Q: The target is an acyl carrier protein from Streptomycetaceae: MASFTLSEFKAVVDACFDGAEAAALEESVLDSEFADLGYDSLTVYEIVVRIQDEFSVRVPDEQLDELTTPGALIAYVDAQLAAA

The starting minibinder is: SERERIRRLLRELFRRYGSLDAALLAIAKAVRREYPSDRELIDALFKALRKLNRKHPEGESEESIEEFIEEFLDFLEEKGYAEKILRVLERLQ

Folding the sequences together gives this model.
Amino acid sequence: MASFTLSEFKAVVDACFDGAEAAALEESVLDSEFADLGYDSLTVYEIVVRIQDEFSVRVPDEQLDELTTPGALIAYVDAQLAAA
Amino acid sequence: SERERIRRLLRELFRRYGSLDAALLAIAKAVRREYPSDRELIDALFKALRKLNRKHPEGESEESIEEFIEEFLDFLEEKGYAEKILRVLERLQ
């Protein structure tokens, strides 16, 4: 059964940005807003695009606007994989 | 010229969206919509836009936006993406 966890999310971020930002992602920041972690909207969008391609999932643009924390995004993607 | 047309369309886009962050996201979404399978273009463009955005972190002044535009135009010419980006900007018009 496929799943999407913090480990998978960190691997995607690492692939996008050469490691430094992925190393800072821990369970303690999953409820922090992306903006507070230093992620602008384009950065989050790039991460989401890569997730969609690698995991064959869809995150509609309007849904993305509501997924403002790493925890929310991870939970959404994991739910999409479970429904596939 | 192609460069001049892109410059004019970018100025219009930034005026319409009112912030650099919103305008750049619109460009990114439109590029992915127009060239969905061109991963090299998408990866290179997103990386360039992110670097330029970080260089201008409080860049809502006219001077900062114009600097961004000129640097972006230089990138497009260097990489050969000007024709594709012009098409994207024309569709965002």

A: Every structure and every effect on binding here is computationally predicted, not measured.

Q: The first candidate has arginine in place of Glu12, away from the interface in binder helix 1, and alanine in place of Leu24, which grazes the target's Leu42 from helix 2. How does it fare?

A: It ranks about the same, so the starting design remains the parent. Neither new residue keeps contact with the target, suggesting that Leu24's light touch matters little here.

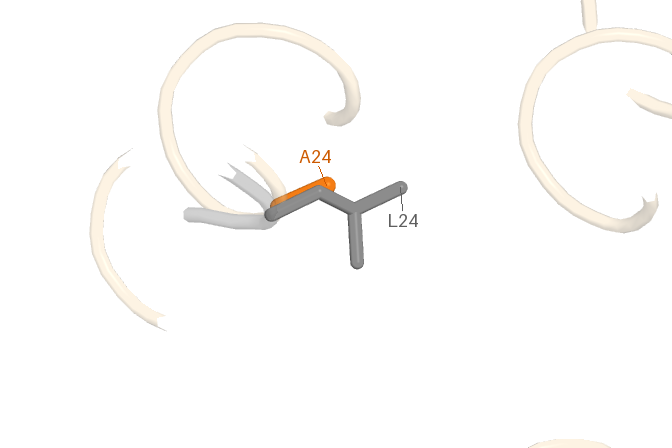
Alanine in place of Leu24, with the old side chain gray and the new one orange; target residues, blue in these close-ups, are too distant to appear. In every panel, a dashed line is a polar contact in that particular model; the text goes by what most predictions agree on, which may be fewer bonds.

Q: Binder Asp21 hydrogen-bonds to the target's Ser41, near the like-charged Asp40. What about asparagine in its place, with isoleucine in place of Arg39 and proline in place of Asp43, both marginal contacts in helix 3?

A: The ranking hardly moves. Asn21 hydrogen-bonds to both target residues, but binder Asn53 loses its bond to Asp40, perhaps offsetting the relief from charge repulsion.

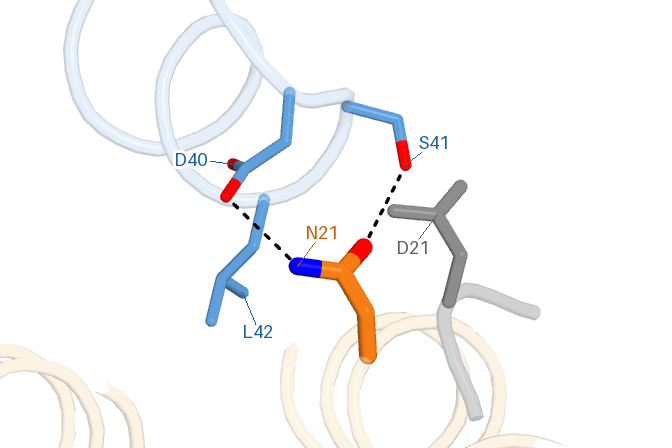
Asparagine in place of Asp21, beside target Asp40, Ser41 and Leu42.

Q: Binder Lys29 lies against the target's Tyr45 and pairs with Asp61, Leu49 touches target Leu42, and Arg50 meets target Phe17 and Glu46. What happens with aspartate in place of Lys29 and tyrosine in place of both Leu49 and Arg50?

A: That candidate ranks far worse, with no reliable binding pose. Removing positive charges and adding a negative one probably suits this acidic surface poorly.

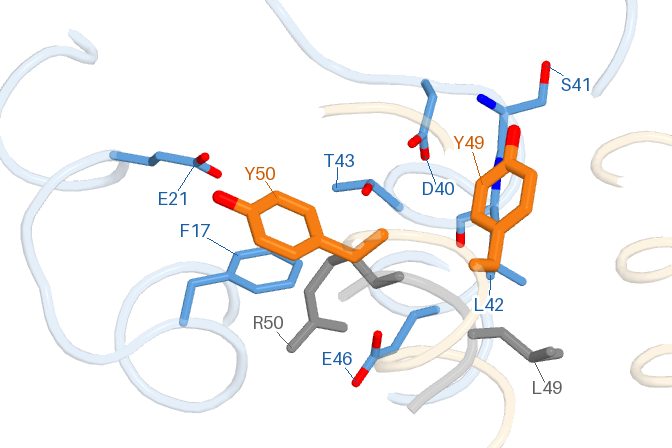
Tyrosines in place of Leu49 and Arg50, overlaid on the parent's pose near target Phe17, Leu42 and Glu46.

Q: Suppose tyrosine in place of Leu49 comes instead with leucine in place of Ala28, which rests against the target's Tyr45?

A: It ranks level with the parent. Both new residues touch target Leu42, and Tyr49 hydrogen-bonds to Asp40. However, binder Arg32 and Asn53 lose their links to target Asp53 and Asp40 respectively, so gains and losses may cancel.

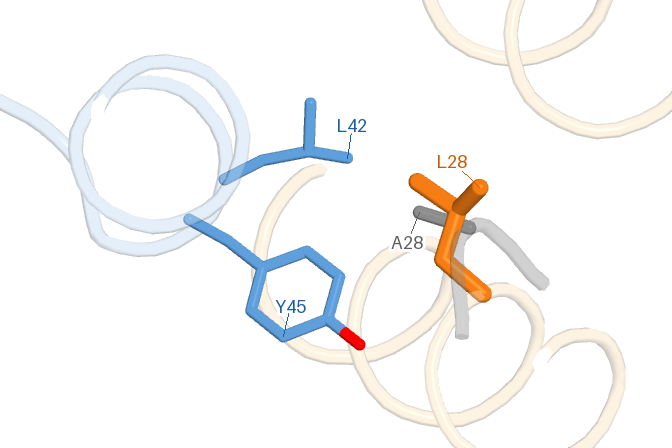
Leucine in place of Ala28, with target Leu42 and Tyr45.

Q: And those two substitutions plus arginine in place of Lys29, the partner of the target's Asp61?

A: Again the ranking is essentially unchanged, and none is kept. Arg29 stays against target Tyr45 and pairs with Asp65 as well as Asp61, so either long, positive side chain seems acceptable.

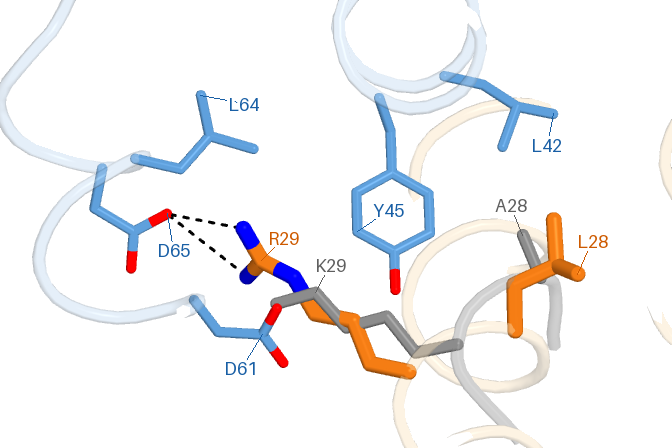
Arginine in place of Lys29 and leucine in place of Ala28, near target Leu42, Tyr45, Asp61 and Asp65.

Q: Binder Leu25 and Lys29 both lean on the target's Tyr45, while Arg54 pairs with target Glu21. What of tryptophan in place of Leu25, tyrosine in place of Lys29 and threonine in place of Arg54?

A: This ranks lower, and its placement is uncertain. The large rings may crowd Tyr45, or the lost positive charges may be responsible.

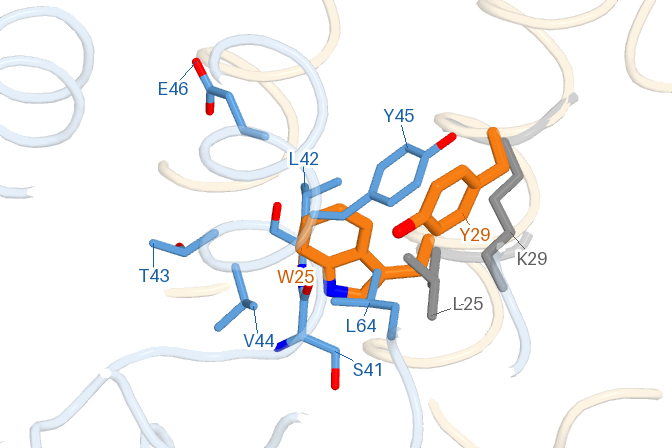
Tryptophan in place of Leu25 and tyrosine in place of Lys29, overlaid on the parent's pose around target Tyr45.

Q: Neither Leu20 in binder helix 2 nor Ala48 in helix 3 steadily touches the target. How do methionine in place of Leu20 and valine in place of Ala48 do?

A: Together they rank better, making this the parent. Neither touches the target, though binder Phe46 gains contact with target Leu42 and Arg32 loses its salt bridge to Asp53. The helices might settle differently, but the contacts offer no clear explanation.

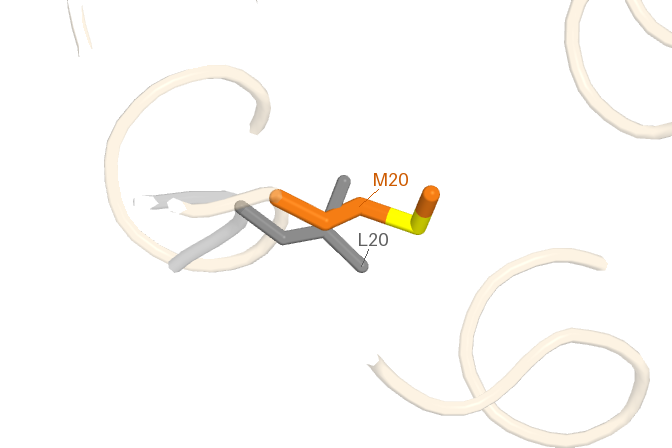
Methionine in place of Leu20, with no target residue near enough to draw.

Q: What about just asparagine in place of Arg50, which lies against the target's Phe17 and forms a salt bridge with Glu46?

A: It ranks much as the parent does and is not kept. Asn50 hydrogen-bonds to Glu46, so a neutral polar link apparently suffices in this setting.

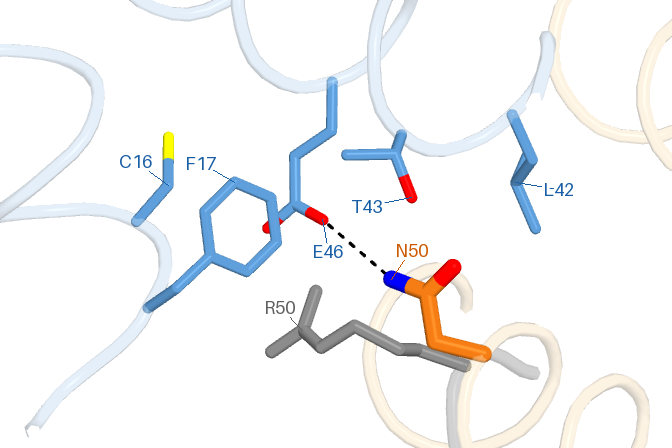
Asparagine in place of Arg50, near target Phe17 and Glu46.

Q: Binder Phe46 nestles among the target's Leu42, Tyr45, Glu46 and Val49. How about tyrosine in place of Phe46, with leucine in place of the neighboring Arg50?

A: The pair ranks far lower, without a dependable pose. Leucine cannot hydrogen-bond to Glu46, and tyrosine's hydroxyl may fit badly in a snug, largely nonpolar site. Either could be the cause.

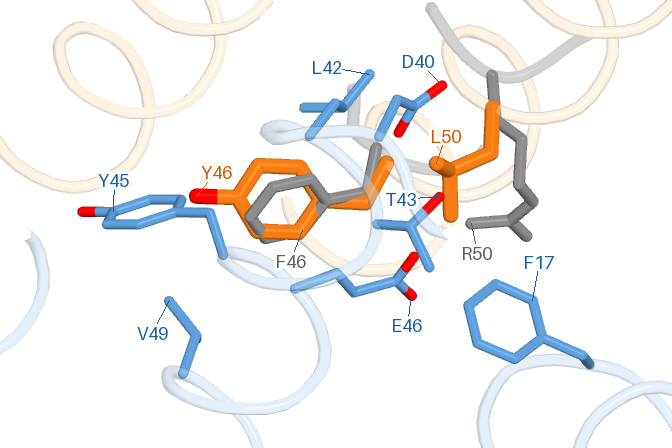
Tyrosine in place of Phe46 and leucine in place of Arg50, near target Phe17, Leu42, Tyr45, Glu46 and Val49.

Q: Binder Leu49 now only brushes the target's Leu42. What does lysine in place of Leu49 do?

A: It ranks higher and becomes the parent. Lys49 settles against Leu42, as does binder Leu24, and Arg32 regains its salt bridge with target Asp53. Lysine's hydrocarbon stem can cover a nonpolar neighbor while its charge probably suits the acidic surroundings, although it forms no salt bridge itself.

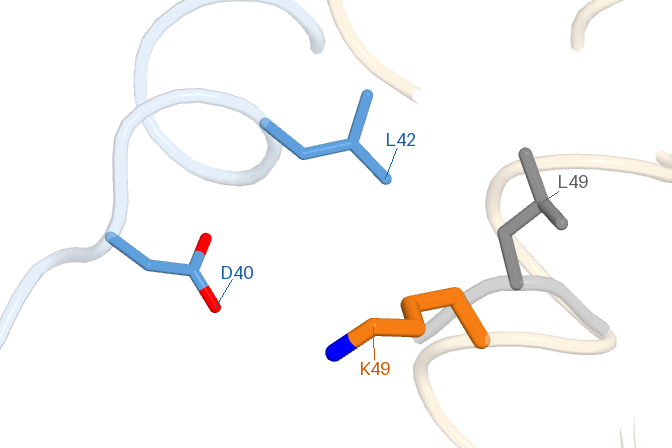
Lysine in place of Leu49, beside target Asp40 and Leu42.

Q: Binder Lys29, Arg32 and Arg50 now pair with the target's Asp65, Asp53 and Glu46 respectively. What follows from aspartate in place of Lys29, serine in place of Arg32 and leucine in place of Arg50?

A: The candidate ranks much worse, and no trustworthy pose emerges. None of the replacements can form those salt bridges, and Asp29 would probably be repelled by the target's aspartates.

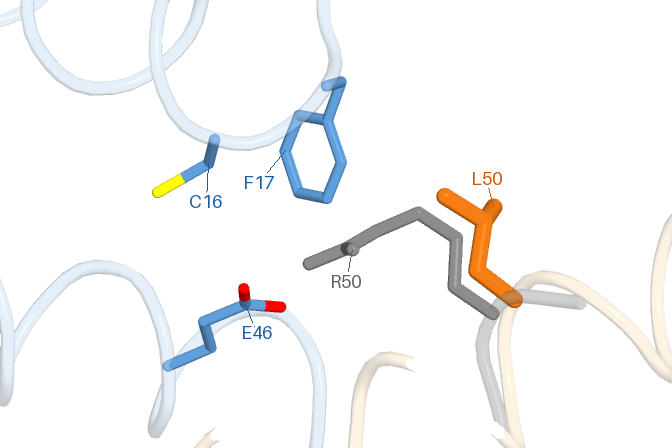
Leucine in place of Arg50, overlaid on the parent's pose near target Cys16, Phe17 and Glu46.

Q: Binder Arg32 and Arg39 both pair with the target's Asp53, and Phe46 covers target Leu42 and Tyr45. Take lysine in place of Arg32, phenylalanine in place of Arg39 and leucine in place of Phe46.

A: That ranks far below the parent, with the binder's position unresolved. Losing the central ring and a charge near Asp53 could both contribute.

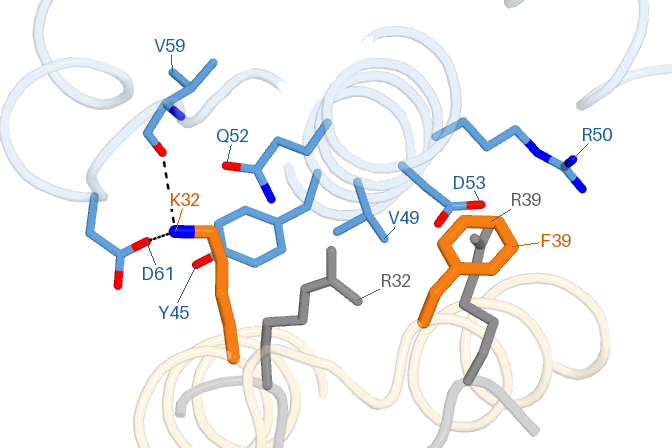
Lysine in place of Arg32 and phenylalanine in place of Arg39, near target Tyr45, Val49 and Asp53.

Q: What if lysine in place of Arg32 comes with alanine in place of Lys29 and tyrosine in place of Phe46, both old residues touching the target's Tyr45?

A: It ranks far worse, again without a credible pose. Alanine cannot reach the target's Asp65, and Tyr46 may be a poor fit, but their effects cannot be separated.

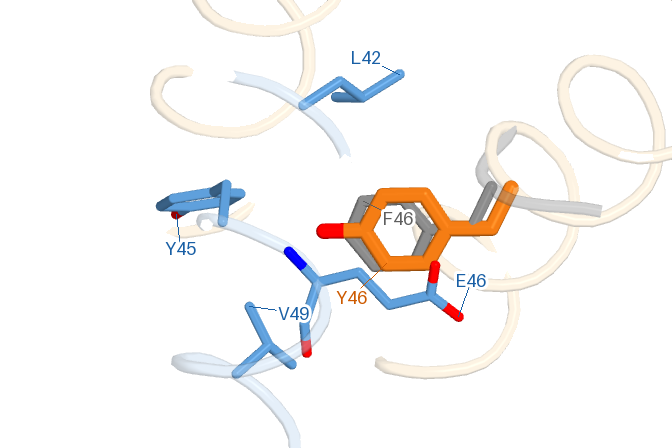
Tyrosine in place of Phe46, overlaid on the parent's pose among target Leu42, Tyr45, Glu46 and Val49.

Q: Next come methionine in place of Ala28, asparagine in place of Arg32 and histidine in place of Arg50. The old residues meet the target's Tyr45, Asp53 and Glu46 respectively. What is the result?

A: A lower rank. Met28 touches target Tyr45 and Glu46, Asn32 hydrogen-bonds to Tyr45, and His50 keeps only the contact with Phe17. The added packing seemingly cannot make up for the lost salt bridges.

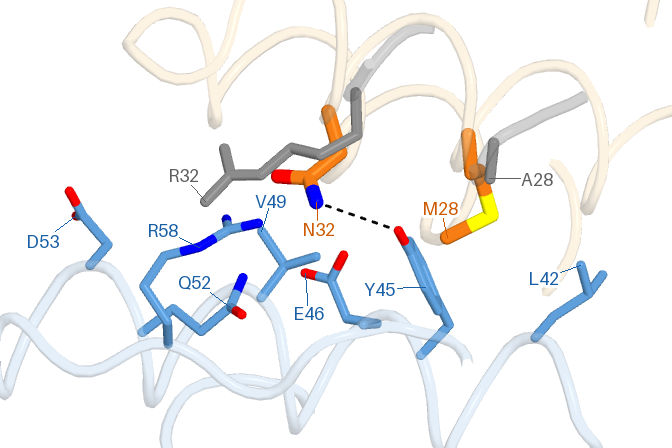
Methionine in place of Ala28 and asparagine in place of Arg32, near target Tyr45, Glu46 and Asp53.

Q: Binder Leu24 and Leu45 touch the target's Leu42, and Leu25 touches Ser41 and Tyr45. What about valine in place of Leu24, tyrosine in place of Leu25 and tryptophan in place of Leu45?

A: This ranks worse. The binder sits differently, with Tyr25 hydrogen-bonding to target Glu46 while Val24 and Trp45 make no lasting contact. Disrupting the leucine cluster around Leu42 plausibly explains the shift.

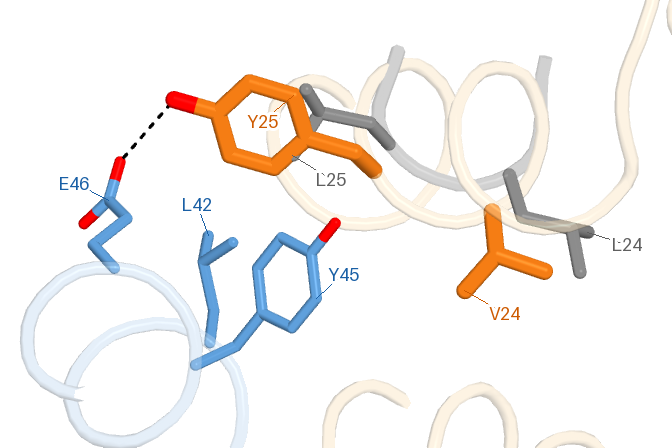
Tyrosine in place of Leu25 and valine in place of Leu24, with the old binder overlaid on the new pose near target Leu42, Tyr45 and Glu46.

Q: And isoleucine in place of Arg39, which meets the target's Val49 and Asp53, with methionine in place of Phe46, which covers Leu42 and Tyr45?

A: The rank falls sharply. Ile39 is out of contact, Met46 touches target Phe17 but leaves Tyr45, and binder Arg50 loses its salt bridge to Glu46. Since Ile39 was tolerated in an earlier candidate, the missing ring is the likelier cause.

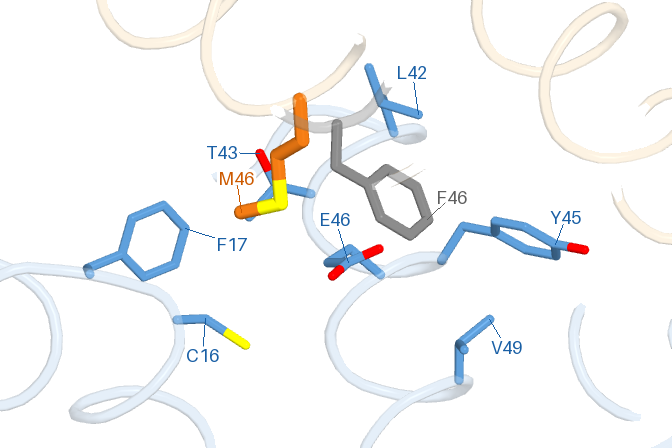
Methionine in place of Phe46, among target Phe17, Leu42, Tyr45 and Glu46.

Q: Besides meeting Phe17 and Glu46, binder Arg50 hydrogen-bonds to the backbone of the target's Cys16. What does serine in place of Arg50 do alone?

A: It ranks far lower. Ser50 scarcely reaches Phe17, and binder Phe46 loses contact with target Leu42 and Tyr45. Serine is probably too short to hold Glu46, as asparagine could in an earlier parent.

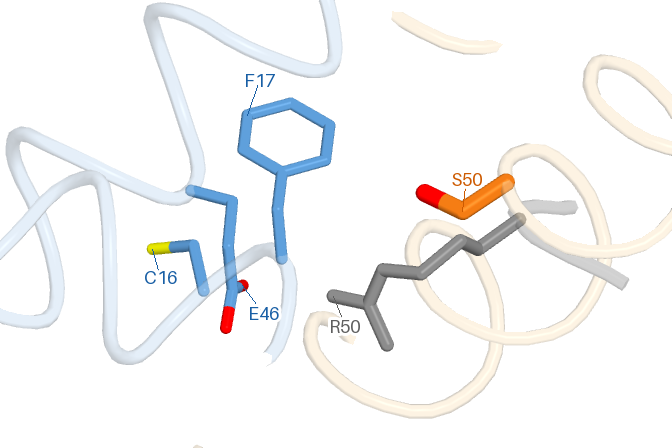
Serine in place of Arg50, near target Cys16, Phe17 and Glu46.

Q: How about isoleucine in place of Leu25, which rests against the target's Ser41 and Tyr45?

A: It ranks worse. Ile25 keeps those contacts and adds target Leu42, but binder Lys29 loses its salt bridge with Asp65. Branching closer to the backbone may nudge the helix out of position.

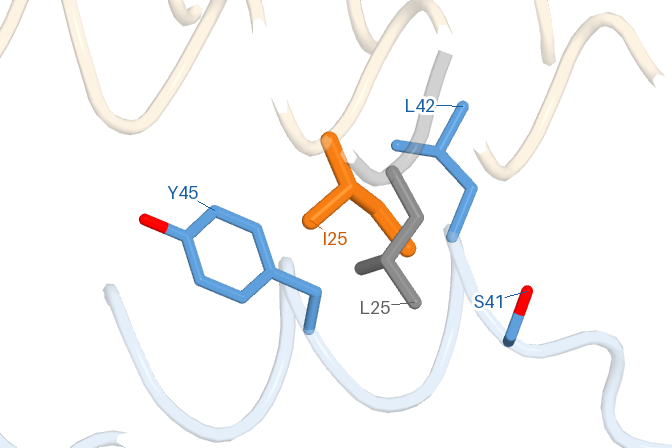
Isoleucine in place of Leu25, beside target Ser41, Leu42 and Tyr45.

Q: Binder Lys49 touches the target's Leu42, while Ala22 and Leu52 have no steady contact. What about lysine in place of Ala22, histidine in place of Lys49 and threonine in place of Leu52?

A: This candidate ranks higher, and all three substitutions are kept. His49 stays against Leu42 and hydrogen-bonds to target Asp40, Lys22 grazes Ser41, and Thr52 stays clear. Binder Asp21 gains backbone hydrogen bonds with Ser41. A tighter polar network may explain the gain, though no single substitution can be credited.

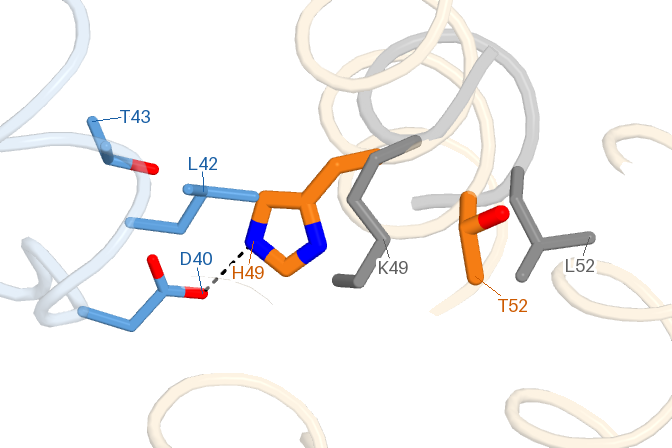
Histidine in place of Lys49 and threonine in place of Leu52, near target Asp40, Leu42 and Thr43.

Q: Which design is best overall?

A: That last candidate, carrying Met20, Lys22, Val48, His49 and Thr52. It ranks far better than the start and has a confidently predicted interface: SERERIRRLLRELFRRYGSMDKALLAIAKAVRREYPSDRELIDALFKVHRKTNRKHPEGESEESIEEFIEEFLDFLEEKGYAEKILRVLERLQ

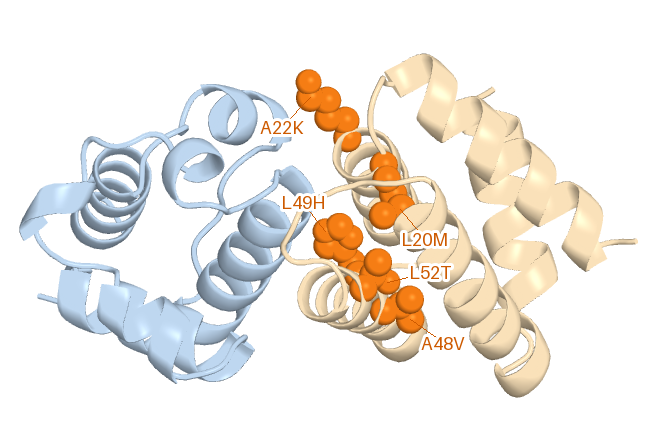
The final complex, with the target pale blue, the binder pale orange and side chains differing from the start as orange spheres.

Q: What does this target want from a binder?

A: The predictions favor a nonpolar center with polar and positive edges. Binder Leu24, Leu25, Ala28 and Phe46 cover the target's Leu42 and Tyr45, with Phe46 also reaching Val49. Around them, binder Lys29, Arg39 and Arg50 pair with target Asp65, Asp53 and Glu46 respectively, while Arg32 lies against Tyr45.

Binder position 29 suits a long, positive side chain, and position 50 one that can bond to target Glu46. At binder position 49, lysine or histidine combines polarity with packing against target Leu42. Nearby, binder Asp21 and Asn53 hydrogen-bond to target Ser41 and Asp40 respectively.

The clearest substitutions to avoid in the binder are serine in place of Arg50 and isoleucine in place of Leu25, each ranking lower on its own. Replacing Phe46, removing the positive charge at 29 or putting a large ring at 25 also looks unfavorable, though those appear only in combinations.